Nanobody mutations against UPF0310 protein CBF30_03365

The target is UPF0310 protein CBF30_03365 from Enterococcaceae: MNATRYWIGVASYDHVSTGVKQQFCQVCHGKSTPLNRMNTGDWLIYYSPKYHFKDSEPYQHFTALGQILDAAAYQVEMAPHFLPFRRDVRYRKNITPLALSFVQQHPLWSEYQSRLRFGHFEIPHELFALIGKELTKYK

The starting nanobody, numbered sequentially along its chain: EVQLVESGGGLVQAGGSLRLSCVASGIISSILPAAWYRQPPGNERDWVATIFDGDIDYADSVKGRFTVSRDNAKNTLYLQMNSLEPEDTATYYCWDIFTPIWGQGTLVTVSS

Predicted starting complex, target first:
Amino acid sequence: MNATRYWIGVASYDHVSTGVKQQFCQVCHGKSTPLNRMNTGDWLIYYSPKYHFKDSEPYQHFTALGQILDAAAYQVEMAPHFLPFRRDVRYRKNITPLALSFVQQHPLWSEYQSRLRFGHFEIPHELFALIGKELTKYK
Amino acid sequence: EVQLVESGGGLVQAGGSLRLSCVASGIISSILPAAWYRQPPGNERDWVATIFDGDIDYADSVKGRFTVSRDNAKNTLYLQMNSLEPEDTATYYCWDIFTPIWGQGTLVTVSS
């Protein structure tokens, strides 16, 4: 049985950057259920289809890597009437964004490409390691 | 291929201390991002601590009692466990975050 699980979350890079600075994750428009599926010690990779949320041009890079910390999901007020849930994450430093085309060459990715539209989904360790090594330039 | 071998487990009374070692074998060309996990008898494997990029994070249940350190000259990761409690009884594993191979682990038994 695999005790650690690995996840992809989807958000624009500007949103990801805010979460990295403040050490949190927020997925699926701020819902709590996806956060509660992740266990303490699980790993999260962000994919950013756009650099800024409202951009018309695609960006399509993986943009962050972090570990889910030992804390429950919590709610914050981001704006009047927008009260998303968040979870604490320890993000890796010195990330180099990785183009989506890199993983599209990998045989397993075809099974997961369509899941990007769901905003948060589990991946096998093999894909996590493939993406995570490149994001951190780990050799 | 890198293999990680855990050692240093044993029987200890509550309040006691142990130091676990994790020795990397095989060809290593860089600093390993590593974690300690533990599996209590009859339970799932739990995250204990992570060392990555020089940062160390701990599960709340061990924070302040356990300390991770590394000796790069010996390719060895350590877990210093102080103020041990019976709930710390488990098989302890060290693990390369990017490699999905679990070793045999080392058993720690804390008696009351």

Every structure described here, and every gain or loss in binding, is computed rather than measured.

1. Problem: What does F52→W + F98→Y do to the starting nanobody? Solution: The pair is predicted to impair binding and is dropped. In CDR2, W52 keeps contact with target W43 and R92 and adds L65, but lacks the backbone hydrogen bond that F52 makes to R92. In CDR3, Y98 stays against target helix residues F128, A129, G132 and K133 but loses Y138. Either mutation could be responsible.

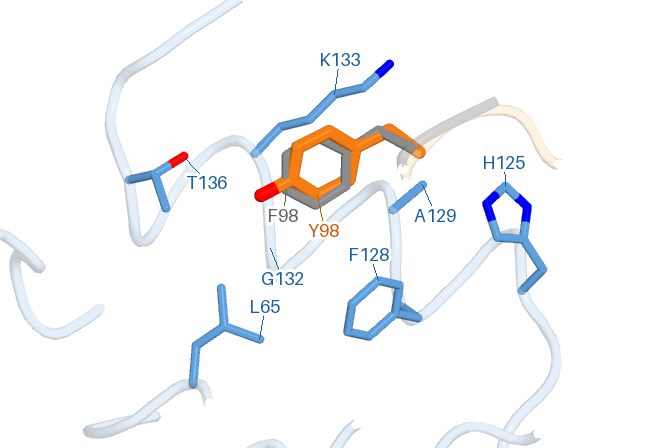
F98→Y, with the old side chain in gray, the new one in orange, and target residues including F128, A129, G132 and K133 in blue. Each close-up shows one of several predicted models, with close polar atoms joined by dashes; a bond that most other predictions lack is treated as absent in the text.

2. Problem: How does I97→T in CDR3 fare? Solution: It is predicted to be very damaging, so I97 stays. Isoleucine rests against target W43 and F128 while its backbone hydrogen-bonds to H125. The candidate cannot be placed reliably on the target, perhaps because the smaller, polar threonine fits poorly against those aromatic rings.

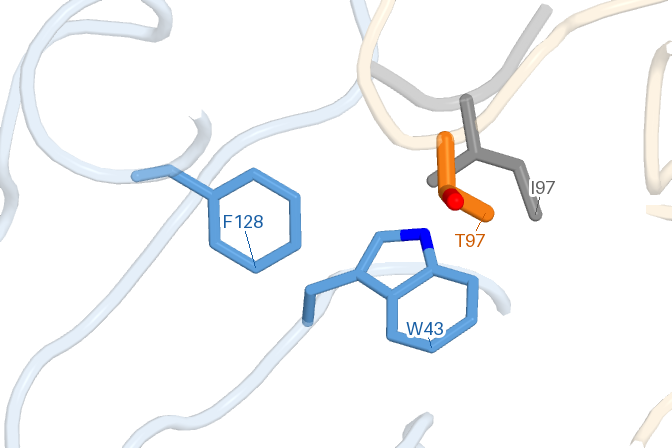
I97→T beside target W43 and F128.

3. Problem: What follows from P33→G in CDR1? Solution: Binding is predicted to be severely impaired, and the parent sequence stands. P33 touches target Y138, whereas the candidate has no dependable bound structure. Glycine removes the proline ring and frees the backbone, which may loosen the loop.

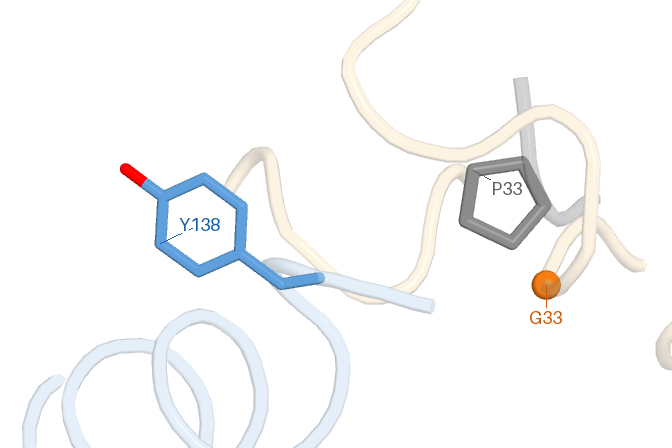
P33→G beside target Y138.

4. Problem: What is the effect of D57→V in CDR2? Solution: It is predicted to improve binding, and the candidate becomes the parent sequence. D57 contacts target L69 and forms a salt bridge with R90. Valine simply lies against R90, while binder D55 loses its packing there but keeps its salt bridge. With D55 already supplying a negative charge, a nonpolar neighbour for the arginine's long side chain may serve better than another acid.

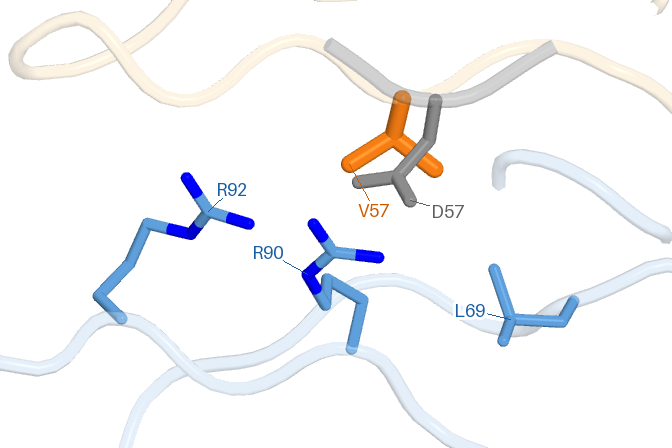
D57→V with target L69, R90 and R92.

5. Problem: How does I97→L compare with the parent sequence? Solution: The mutation is predicted to impair binding greatly and is discarded. Leucine keeps the contacts with target W43 and F128 and the backbone hydrogen bond to H125. Elsewhere, binder F52 trades target T136 for R90 and Y91, and binder D53 gains a salt bridge to target R92. These contacts do not readily explain the loss, though isoleucine's particular shape may matter.

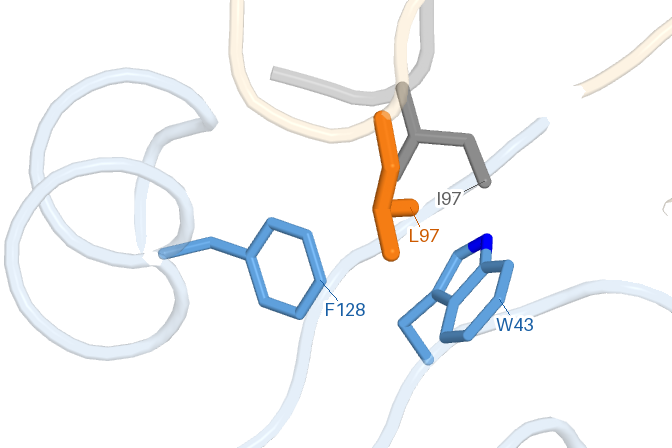
I97→L next to target W43 and F128.

6. Problem: What happens with F52→D + D53→W? Solution: This CDR2 pair is predicted to be highly damaging and is not kept. In the parent sequence, F52 sits among target W43, R92 and T136, and D53 has no lasting partner. No convincing complex emerges for the candidate. Replacing an aromatic ring with a charge beside target W43 is a plausible cause, but the bulky tryptophan at 53 could contribute.

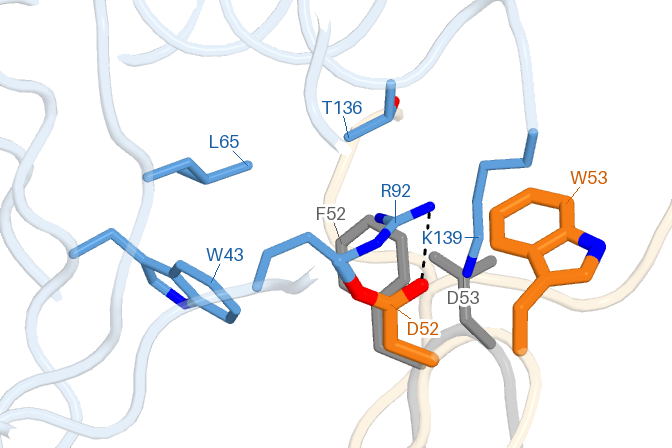
F52→D + D53→W with target W43, L65, R92, T136 and K139.

7. Problem: What about F52→K alone? Solution: Lysine is predicted to impair binding severely, so F52 remains. The ring's contacts with target W43, R92 and T136 give way to an uncertain binding arrangement. A flexible, positive side chain probably replaces the ring poorly and may repel target R92.

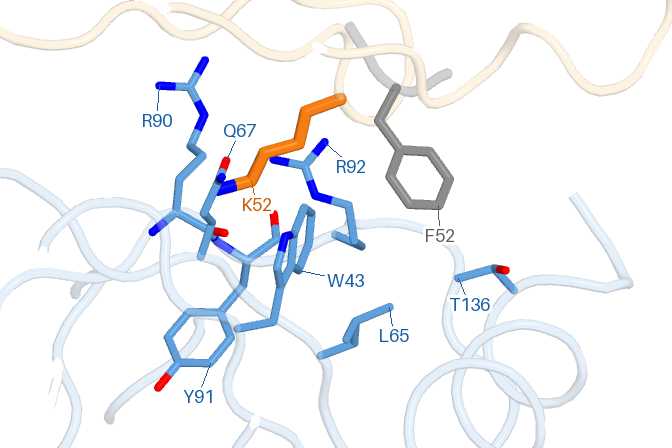
F52→K, laid onto the parent sequence's pose, near target W43, L65, R92 and T136.

8. Problem: How does Y58→F + F98→W turn out? Solution: The pair is predicted to be advantageous, and both mutations enter the parent sequence. Position 58 in CDR2 makes no persistent target contact before or after. W98 meets the same target residues as F98, namely F128, A129, G132 and K133. Its larger ring may cover the helix more fully where glycine leaves room, but neither mutation is tested alone.

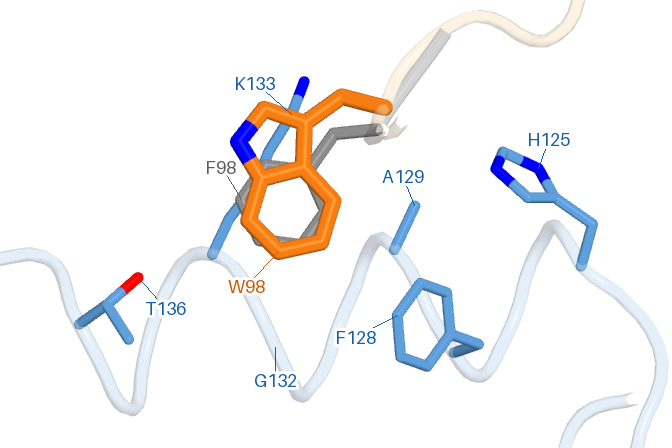
F98→W with target H125, F128, A129, G132, K133 and T136.

9. Problem: What does P100→N do in CDR3? Solution: Binding is predicted to improve, and N100 is carried forward. Asparagine touches target H125 as proline does, while binder W95 gains contacts with target T4 and Y6. The benefit may therefore be indirect, with asparagine letting the loop settle so that W95 reaches them.

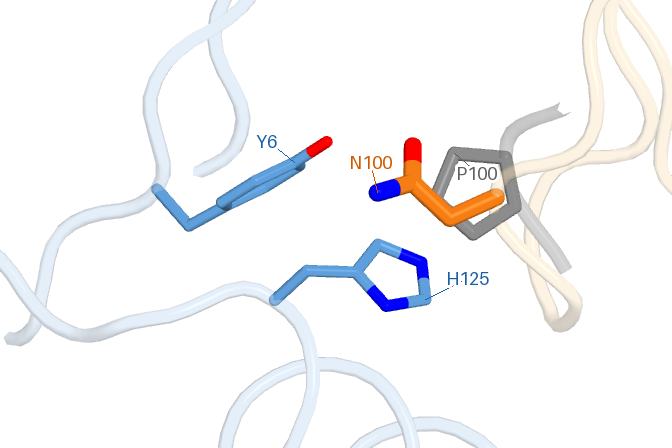
P100→N with target Y6 and H125.

10. Problem: What comes of T50→M in CDR2? Solution: It is predicted to be strongly damaging, and T50 is retained. Threonine lies against target W43 and hydrogen-bonds to Q67. Methionine touches both but loses the hydrogen bond, and binder W95 loses target T4. The site appears to suit a short side chain with a hydroxyl group.

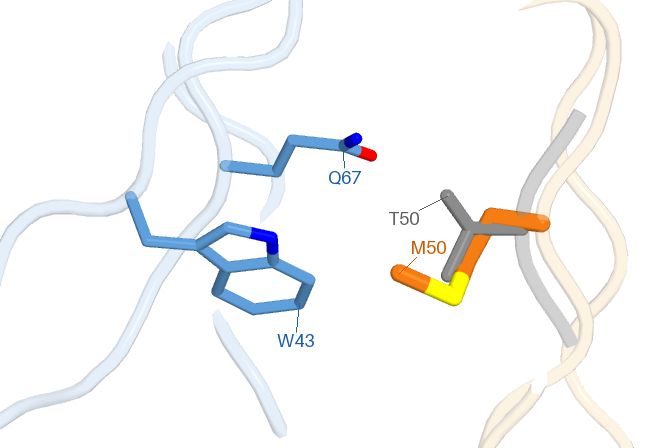
T50→M beside target W43 and Q67.

11. Problem: How does the interface respond to F52→Y? Solution: The added hydroxyl is predicted to impair binding sharply, leaving the parent sequence unchanged. F52 now contacts target W43, L65, R92 and T136. Tyrosine keeps W43 and R92 and hydrogen-bonds to the latter, but loses L65 and T136, while binder I97 gains target W43. The new bond apparently cannot make up for a less well seated ring.

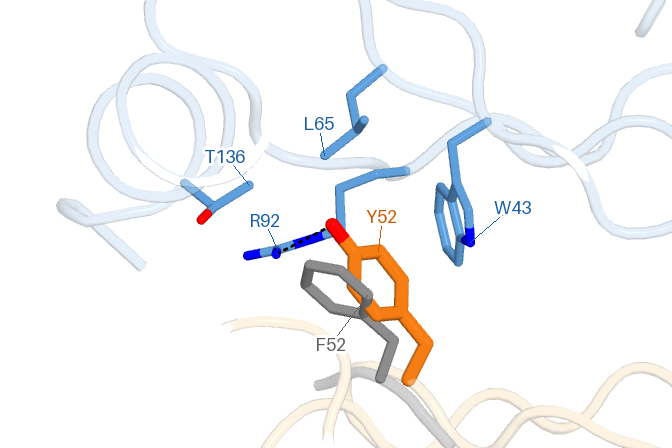
F52→Y among target W43, L65, R92 and T136.

12. Problem: What is the result of F52→L + I56→P? Solution: The combination is predicted to be very damaging and is set aside. Leucine reaches target W43 and R92 but not L65 or T136, and position 56 only grazes target R90 in either form. Binder D55 also loses its salt bridge to target R92, and binder W95 its contact with target T4. Poorer filling at 52, a proline constraint on CDR2, or both could be responsible.

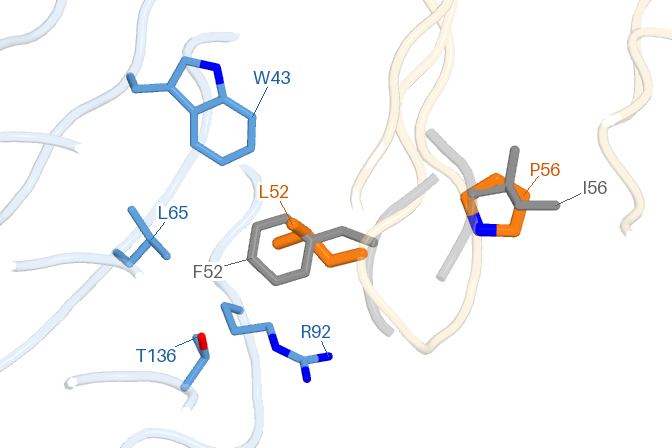
F52→L + I56→P with target W43, L65, R92 and T136.

13. Problem: Where does F52→S lead? Solution: Serine is predicted to impair binding greatly and is not adopted. The modelled nanobody has no well-defined placement. So small and polar a side chain probably cannot span target W43, L65, R92 and T136 as phenylalanine does.

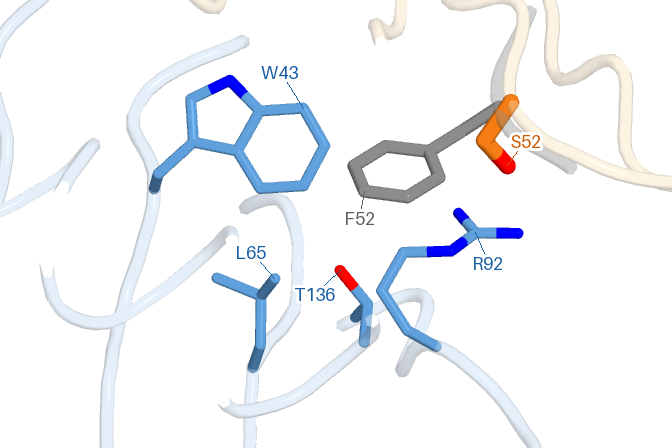
F52→S, superimposed on the parent sequence's pose, with target W43, L65, R92 and T136.

14. Problem: How does T50→V + F52→L perform? Solution: This candidate is predicted to be severely damaging to binding, and the parent sequence stands. Its bound structure is too uncertain to read contacts from. Valine resembles threonine in shape but lacks a hydroxyl for target Q67, and leucine lacks the flat ring that lies among target W43, L65, R92 and T136. Their effects cannot be separated.

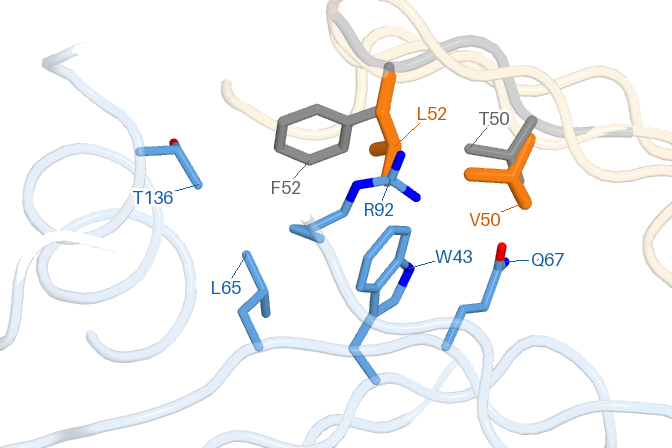
T50→V + F52→L, laid onto the parent sequence's pose, with target W43, L65, Q67, R92 and T136.

15. Problem: What does N100→L change? Solution: It is predicted to impair binding heavily, so N100 stays. Leucine still touches target H125, but binder W95 loses target T4 and Y6. Those contacts are also absent with proline, which suggests that asparagine itself helps position W95 and that merely removing proline is not enough.

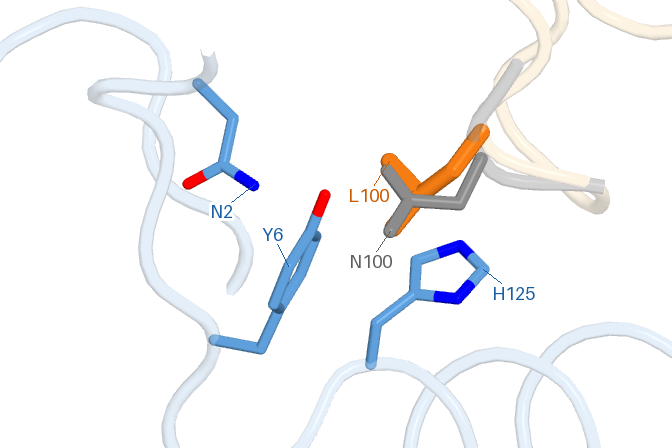
N100→L with target N2, Y6 and H125.

The best design is candidate 9, which carries D57→V + Y58→F + F98→W + P100→N. It is predicted to bind far better than the starting nanobody, with a confidently modelled interface.

Its sequence is: EVQLVESGGGLVQAGGSLRLSCVASGIISSILPAAWYRQPPGNERDWVATIFDGDIVFADSVKGRFTVSRDNAKNTLYLQMNSLEPEDTATYYCWDIWTNIWGQGTLVTVSS

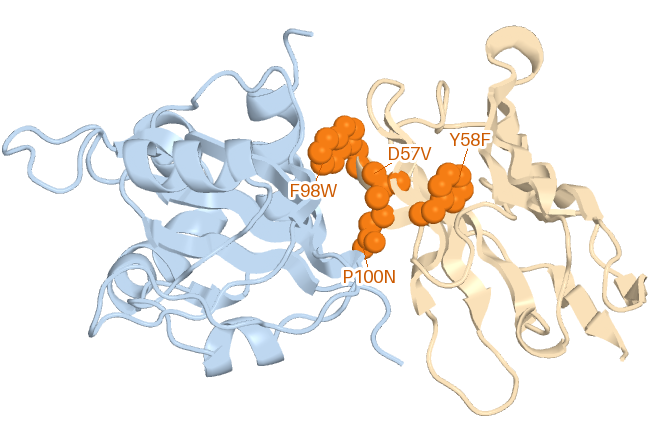
The final complex, with the target in pale blue, the binder in pale orange and the side chains that differ from the start as orange spheres.

The predictions favor a binder that fits closely around target W43. Binder position 52 needs phenylalanine, reaching target W43, L65, R92 and T136, and position 50 is best as threonine, hydrogen-bonded to target Q67. Nearby, an acidic D55 pairs with target R90 and R92, while a nonpolar V57 lies against R90. The binder's framework adds contacts not tested by mutation, including Y37 with target T4 and W47 with target T40, G41 and Q67.

Along the target helix from H125 to K133, the predictions favor isoleucine at binder position 97 and a large aromatic residue at 98, although tryptophan's benefit is seen only together with Y58→F. At 100 they favor a small, polar asparagine, with binder W95 reaching target T4 and Y6. They argue against charged, small or hydroxyl-bearing residues at 52, methionine at 50, glycine at 33 and leucine at 100. Even mild-looking mutations such as F52→Y and I97→L carry a large predicted cost.